A binder for this site, on an ArsR family transcriptional regulator from Armatimonadota, faces a mixed chemical problem. Nonpolar side chains lie among lysine, arginine and histidine, across helices, strands and a loop. Covering the nonpolar groups releases water, but covering a charge without giving it a partner is costly.

The target sequence: MPTHLKRSLEEISCEVYNSDPTRVRRVAKVMPSEETSDEAARQLKAVADPVRLRILYALSKEPLCVCELSVLLNMSMPAVSHHLRILLSAGLLKVRKEGKFACYHLRDSHFARTMLQPILRSLSQKEEA

The starting design, a helical minibinder of 63 residues: MTKKERKEIDGLIAMWIQMGGAQEALEELKKLGKTEEILEIAKEYKEYFPEEFEEFERLMKEQ

Backbone model:
Amino acid sequence: MPTHLKRSLEEISCEVYNSDPTRVRRVAKVMPSEETSDEAARQLKAVADPVRLRILYALSKEPLCVCELSVLLNMSMPAVSHHLRILLSAGLLKVRKEGKFACYHLRDSHFARTMLQPILRSLSQKEEA
Amino acid sequence: MTKKERKEIDGLIAMWIQMGGAQEALEELKKLGKTEEILEIAKEYKEYFPEEFEEFERLMKEQ
């Protein structure tokens, strides 16, 4: 291995403050993939909206169709459908035909259990004294 | 058009848009025999779903 490459890497990384070069190696072994990080970021961006948080909260209680969400949120059905497309595209929802209507469900996923549910629980805690 | 009929039409349009052009929704809409009224309602979705609206309009006007 070329000697200058070894020195370059040492100069670039932590020459100011790192007494244990194996620490980086230990962390690297448990780093998430780029794909995992990209997906989580897409999901967080879809959640970071007040209307979509209300939709997600409602769907955490019951599966609902566009019409029911429209009434609940006092919004037009096209506007609700827009938000539902964003959430569906982010992999946060699934849609099923139930009778004559499309019903939306929260998708069960690692993100839903570990990130989304704690956020939704925080929204309901405001009513406790 | 009644309030109930309008809600049914909106639900079928939304289903078609969200479920990848669900053929059943399109067929139910065509059975209503109200193509011009349905297309007027569907125009409200055009702002958010312009490509889907164009395809929907084309399919609704077909036999």

All structures and gains or losses in binding are computed predictions, unconfirmed by measurement. Each candidate mutates the parent, meaning the best design so far. Residues named here with numbers above 63 belong to the target, and the rest to the binder.

Problem: How does the starting design respond to M19->K + F49->M?

Solution: A large loss is predicted, with no reliable bound arrangement. In the parent, M19 rests on target V95, and the loop residue F49 covers S81, H82 and R85. A charge beside valine, or a flexible chain replacing a flat ring, could explain this. The parent stays.

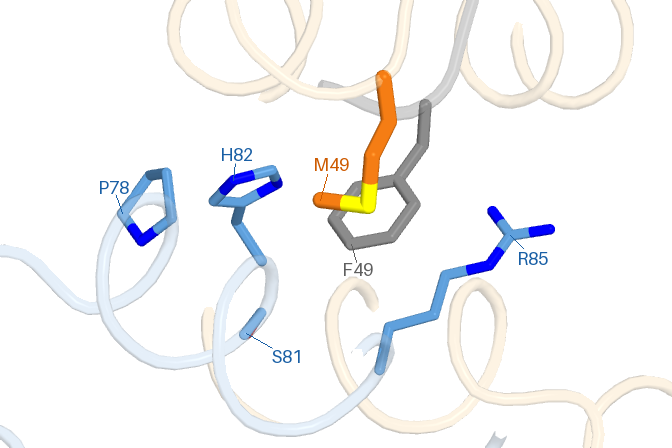
F49->M near target S81, H82 and R85, with the old side chain gray, the new one orange and the target's residues blue. In every panel, a dashed line is a polar contact in that particular model; a bond that most other predictions lack is treated as absent in the text.

Problem: What follows from D10->M + G11->W + Q18->D + Y48->M?

Solution: The set is computed to be very unfavorable, and its placement is uncertain. D10 and, faintly, G11 met target M77; Q18 hydrogen-bonded to R85 and the S81 backbone; Y48 covered P78, A79 and H82. Tryptophan may crowd the first helix, and aspartate may fall short of glutamine's partners.

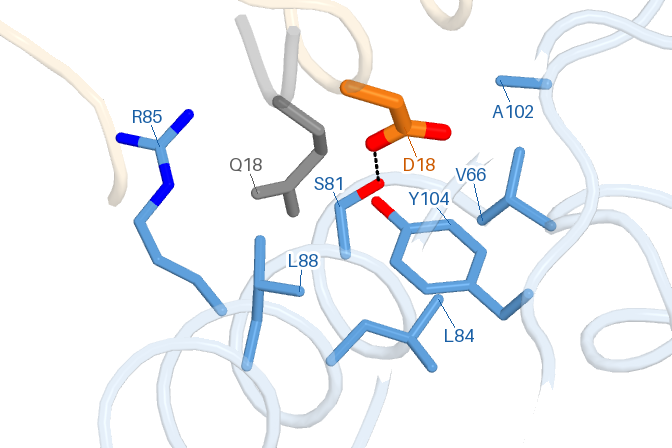
Q18->D among target S81, L84, R85, L88 and Y104.

Problem: What about E44->N + E52->K?

Solution: This pair is predicted to be strongly deleterious, yielding no trustworthy complex. E44 only grazed target P78, whereas E52, in the fourth helix, formed a salt bridge with R85. Facing that arginine with another positive charge is the likelier cause.

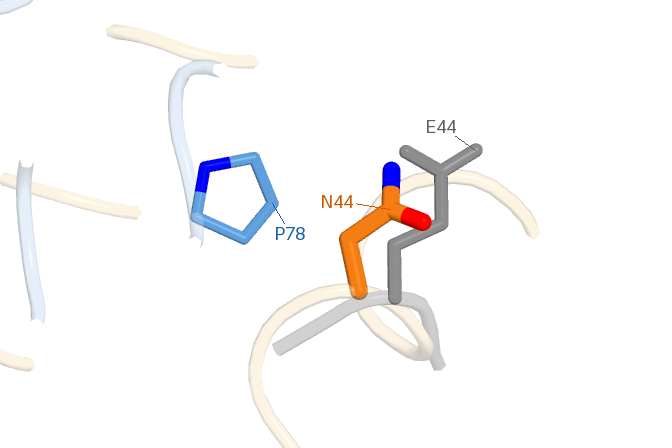
E44->N beside target P78, overlaid on the parent's pose.

Problem: How does E24->Q + F49->T compare?

Solution: Predicted binding drops steeply, and the candidate cannot be placed with confidence. Glutamine lacks the charge that paired E24, in the second helix, with target K97. Threonine is probably too small to cover S81, H82 and R85 as F49 did.

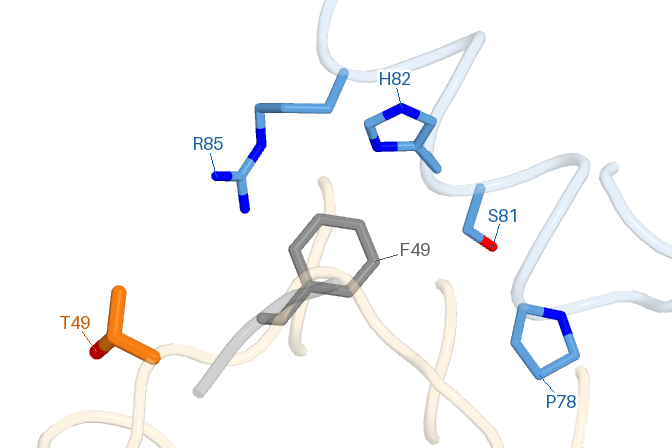
F49->T near target S81, H82 and R85, overlaid on the parent's pose.

Problem: What is the effect of E8->Q + I17->L?

Solution: The pair is predicted to be neutral, so the parent stays. Q8 gives up the salt bridge to target K100, and M15 loses touch with A102, suggesting that neither contact is essential. L17 retains the hydrogen bond to R85, which uses the binder's backbone and so can survive a side-chain swap.

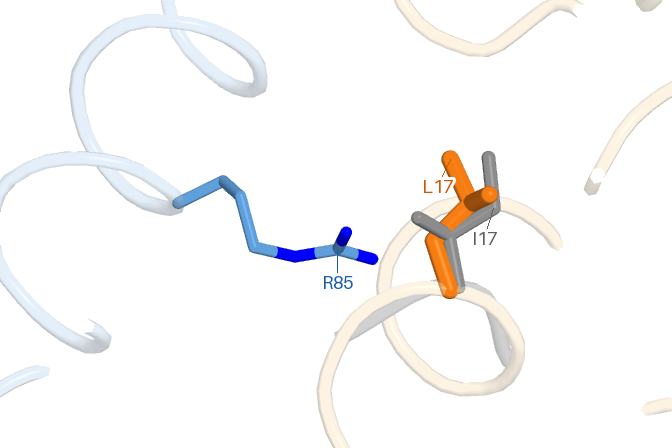
I17->L beside target R85.

Problem: Where does E8->R + L12->V + I17->E + Y45->K lead?

Solution: It brings a large predicted loss and no dependable binding geometry. Arginine replaces the acidic partner of target K100, which L12 only brushed, and I17, bonded through its backbone to R85, turns acidic. Lysine also seems a poor substitute for Y45, whose ring lay on nonpolar M77 and P78.

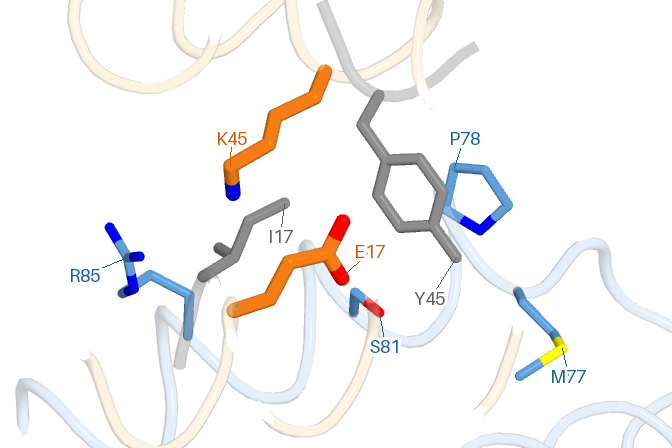
I17->E + Y45->K near target M77, P78 and R85, overlaid on the parent's pose.

Problem: How does E24->Y + Y45->E + Y48->K + F49->L fare?

Solution: It is computed to be highly unfavorable, with its position unresolved. The acid paired with target K97 disappears, along with three rings that covered the surface from M77 to R85. Replacing so much broad packing, partly with charges, plausibly undoes the interface.

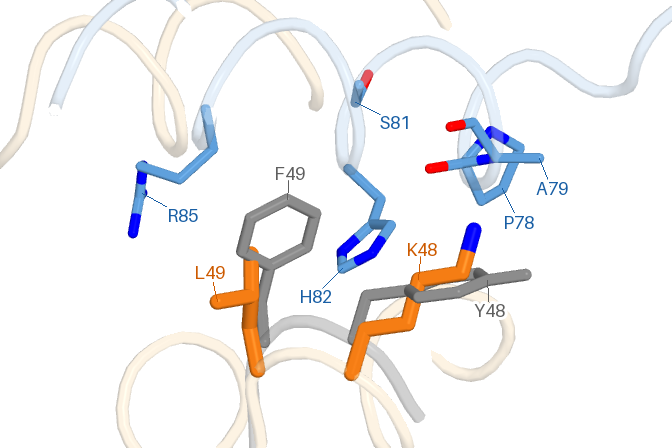
F49->L + Y48->K near target P78, H82 and R85, overlaid on the parent's pose.

Problem: What does Q18->D + M19->F + Y45->W + Y48->R do?

Solution: A severe loss is predicted, and no convincing complex forms in the model. Larger rings confront target V95 and the M77 and P78 patch, while arginine replaces the ring on P78, A79 and H82. Aspartate again displaces the glutamine bonded to S81 and R85. Any of these could be responsible.

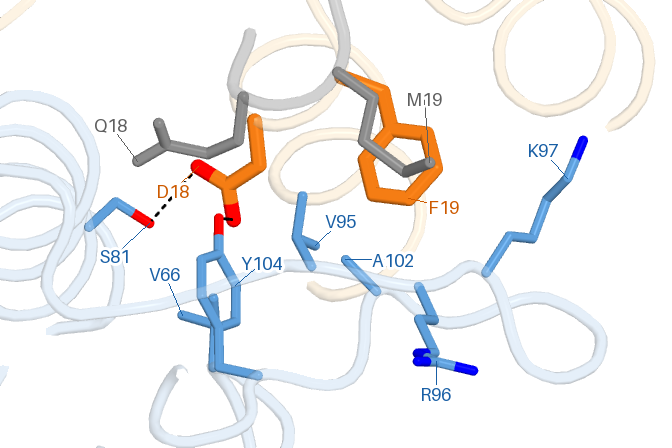
Q18->D + M19->F near target S81, V95, K97 and Y104.

Problem: How does the design take A22->D + Y45->F?

Solution: The pair is predicted to be beneficial and becomes the parent. A22, in a loop, had no lasting contact, but D22 lies against target K97 and forms a salt bridge with it. F45 still covers M77 and P78, so the hydroxyl appears dispensable. The new charge pair may drive the gain, which comes despite E8 releasing K100 and Q18 releasing R85.

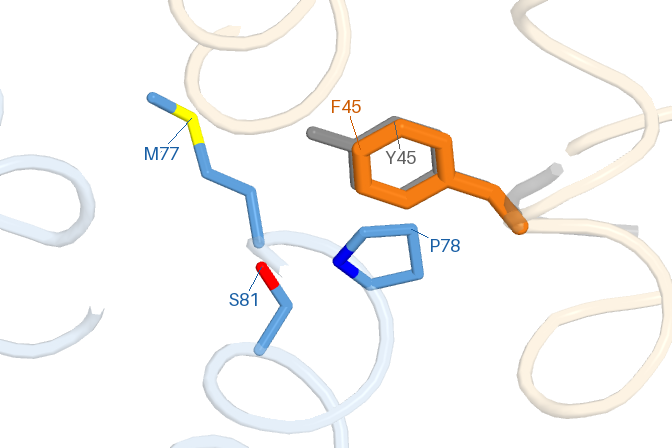
Y45->F beside target M77, P78 and S81.

Problem: What happens to this parent with E24->I + F45->I?

Solution: The computed result is very unfavorable, without a credible docking position. Isoleucine cannot reproduce E24's salt bridge to target K97. Although nonpolar, its branched shape may also cover M77 and P78 less well than a ring.

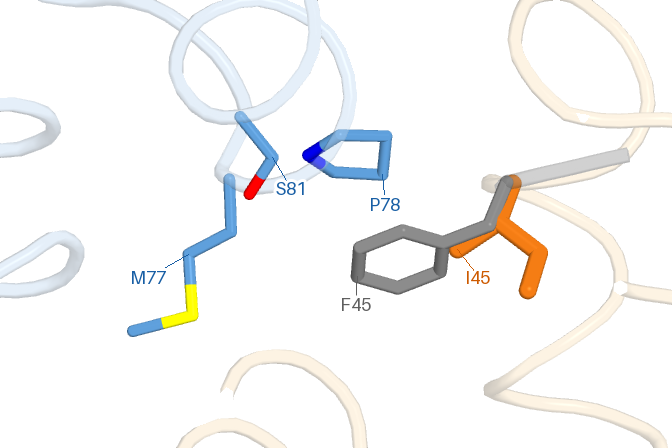
F45->I beside target M77, P78 and S81.

Problem: What comes of D10->F + F49->Q?

Solution: These mutations are predicted to be highly deleterious, leaving the bound arrangement in doubt. A bulky ring replaces D10 against target M77, and a polar chain replaces the ring on S81, H82 and R85. Adding an aromatic group at one spot apparently does not compensate for removing another.

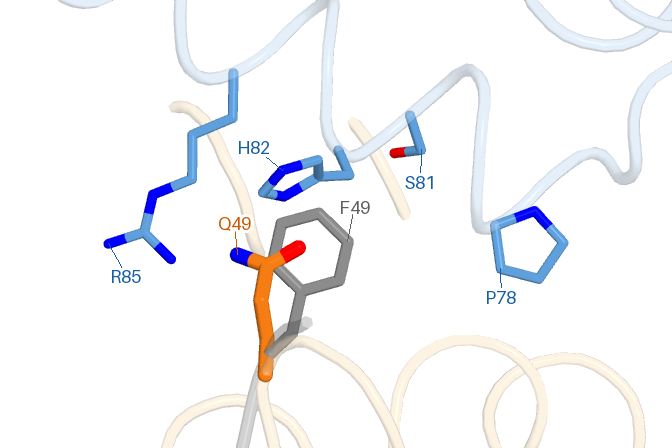
F49->Q near target S81, H82 and R85.

Problem: How does I17->L + Y48->M perform?

Solution: A large loss is predicted, with no secure placement. L17 was tolerated in an earlier parent and kept its backbone bond to target R85. Suspicion therefore falls on Y48->M, which removes the ring spread over P78, A79 and H82.

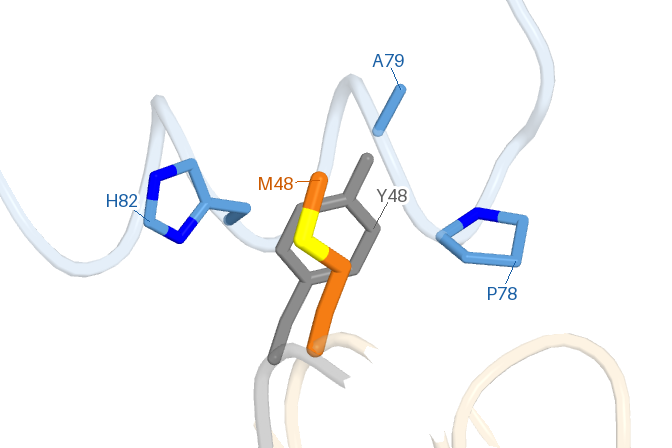
Y48->M beside target P78, A79 and H82.

Problem: What results from E28->D + F49->W?

Solution: The pair is computed to be strongly unfavorable. D28, in the second helix, preserves E28's salt bridge to target K100. W49 still meets S81 and R85 but loses H82, and I17's backbone bond to R85 disappears. The larger ring may fit poorly and disturb its surroundings.

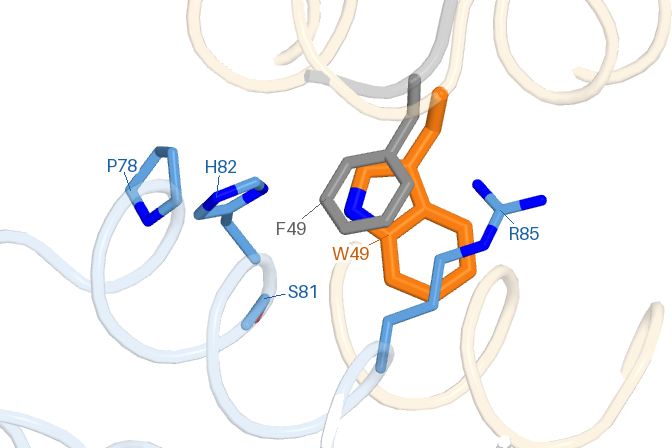
F49->W near target S81, H82 and R85.

Problem: And E24->F + F49->Y?

Solution: Predicted binding falls sharply, and the complex is poorly defined. Position 24 loses its salt bridge to target K97, while the ring on S81, H82 and R85 gains only a hydroxyl. That group may lack room, but the missing charge prevents a separate verdict.

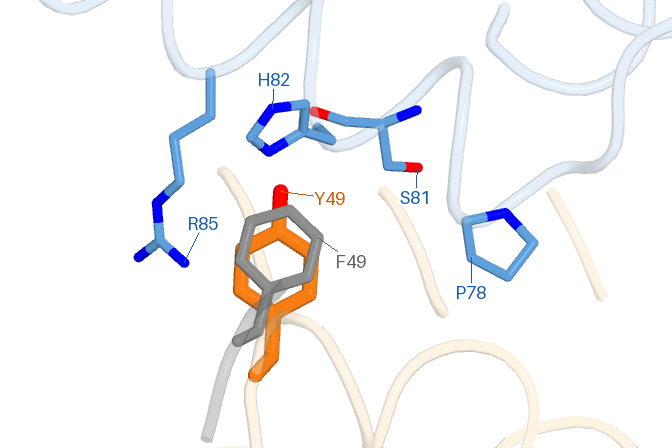
F49->Y near target S81, H82 and R85.

Problem: What do G11->N + Q18->L bring?

Solution: They bring a large predicted gain, and this candidate becomes the parent. Q18 touched target Y104 and hydrogen-bonded to the S81 backbone; L18 instead nestles among S81, L84, R85, L88 and Y104. G11 skimmed M77, whereas N11 reaches F101. Elsewhere K7 picks up M77, and D22 packs less against K97 while keeping its salt bridge. Filling a largely nonpolar pocket probably matters most, though neither mutation is tested alone.

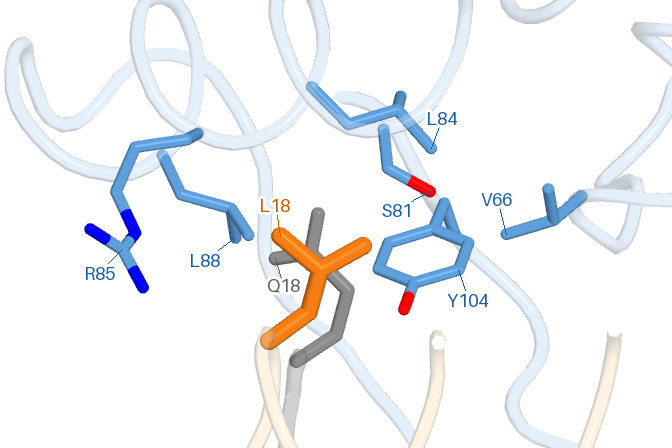
Q18->L among target S81, L84, R85, L88 and Y104.

Problem: How does this parent respond to E24->R + E28->L?

Solution: The pair is predicted to be deleterious and is set aside. The salt bridges to target K97 and K100 both vanish: R24 scarcely reaches K97, and L28 finds no stable partner. These lysines appear to favor acidic neighbors.

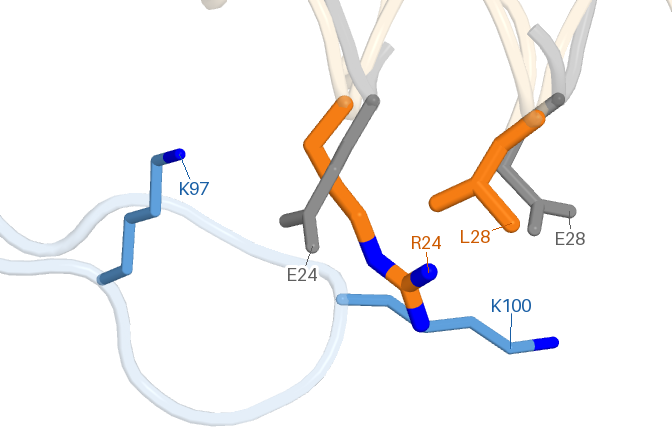
E24->R + E28->L near target K97 and K100.

Problem: What is the outcome of E8->S + A14->I + F45->H + F49->L?

Solution: A heavy loss is predicted, with no reliable fit to the target. Serine removes E8's salt bridge to target K100, present in this parent, and isoleucine may crowd V66 where A14 sat. Polar histidine on M77 and P78, and leucine on S81, H82 and R85, may both be poor stand-ins for phenylalanine.

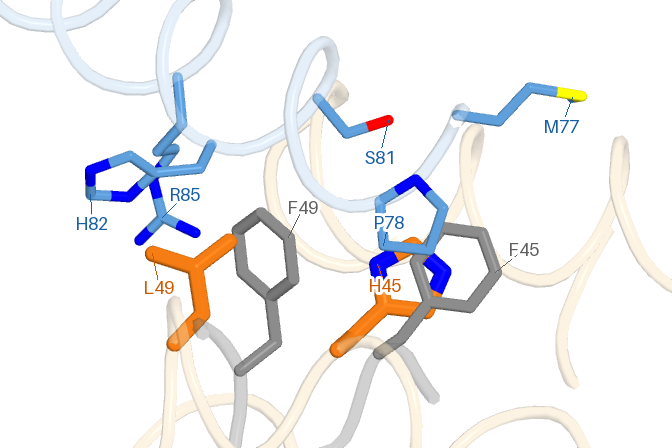
F49->L + F45->H near target M77, P78, H82 and R85.

Problem: Where does N11->Y + L18->V + D22->Q + F49->R leave the design?

Solution: It is computed to be far less favorable, and its placement is unclear. Tyrosine adds bulk by target F101, valine may underfill L18's pocket, and glutamine cancels the salt bridge to K97. Arginine at 49 could also repel R85.

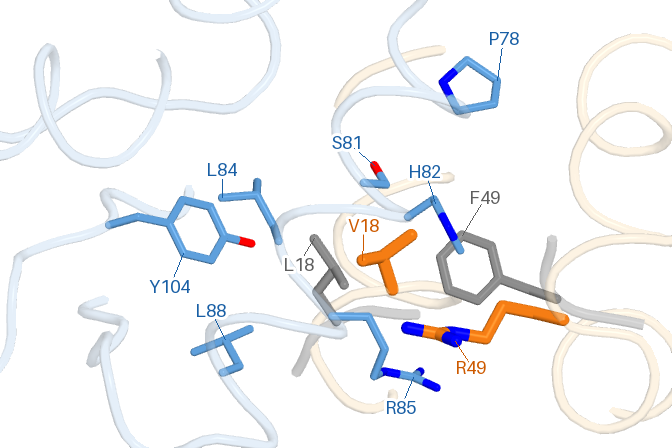
L18->V + F49->R near target H82, L84, R85 and L88, overlaid on the parent's pose.

Problem: What changes with K7->R + M15->N + M19->L + A25->I?

Solution: The set is predicted to be beneficial and is carried forward. R7 stays on target M77, and L19 keeps M19's contacts with V95 and K97. N15 only brushes K100, F101 and A102, where M15 packed. Unlike the alanine before it, I25 in the second helix lies against K97 and K100, probably along their hydrocarbon stems.

Nearby, L12 now packs against K100, D22 against K97 and E24 against G99, while N11 leaves F101 and E28 loses its salt bridge to K100. The added packing may outweigh these losses, but no single mutation can be credited.

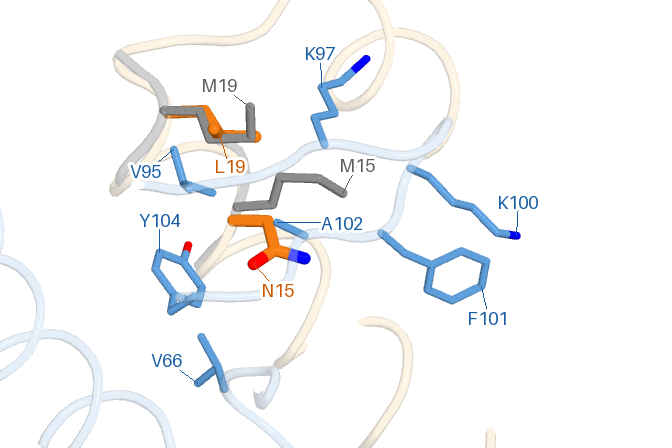
M15->N + M19->L near target V95, K97, K100, F101 and A102.

That candidate is the best overall, with a confidently modelled interface and a large predicted gain over the start. It carries K7->R + G11->N + M15->N + Q18->L + M19->L + A22->D + A25->I + Y45->F.

The final sequence: MTKKERREIDNLIANWILLGGDQEILEELKKLGKTEEILEIAKEFKEYFPEEFEEFERLMKEQ

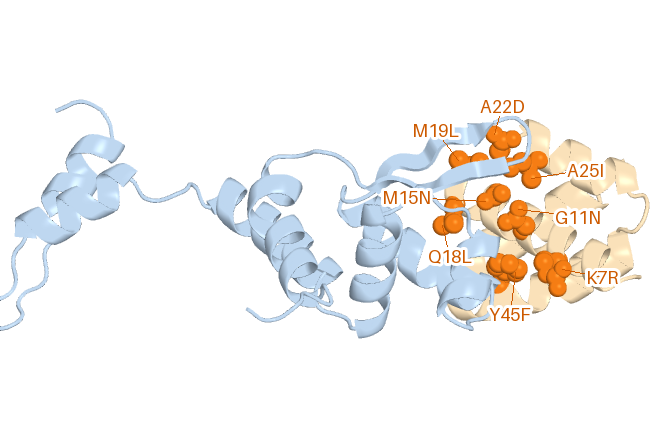
The final complex, with the target pale blue, the binder pale orange and side chains that differ from the start as orange spheres.

For this target, the predictions favor a nonpolar center: leucine at binder position 18, in the pocket bounded by target L84, L88 and Y104, and leucine or methionine at 19 against V95. They also favor rings along the neighboring surface, with F45 on target M77 and P78, Y48 on P78, A79 and H82, and F49 on S81, H82 and R85. Every candidate that replaces Y48 or F49 is predicted to lose heavily, although each carries other mutations too.

Around the basic residues, the favored designs pair binder D22 and E24 with target K97, pair E52 with R85, keep position 17's backbone bond to R85, and lay I25 along K97 and K100. Salt bridges to K100 seem more negotiable. The predictions argue against putting charges on the nonpolar patches, shortening the side chain at 18, swapping out the rings at 48 and 49, or facing K97 and R85 with positive side chains.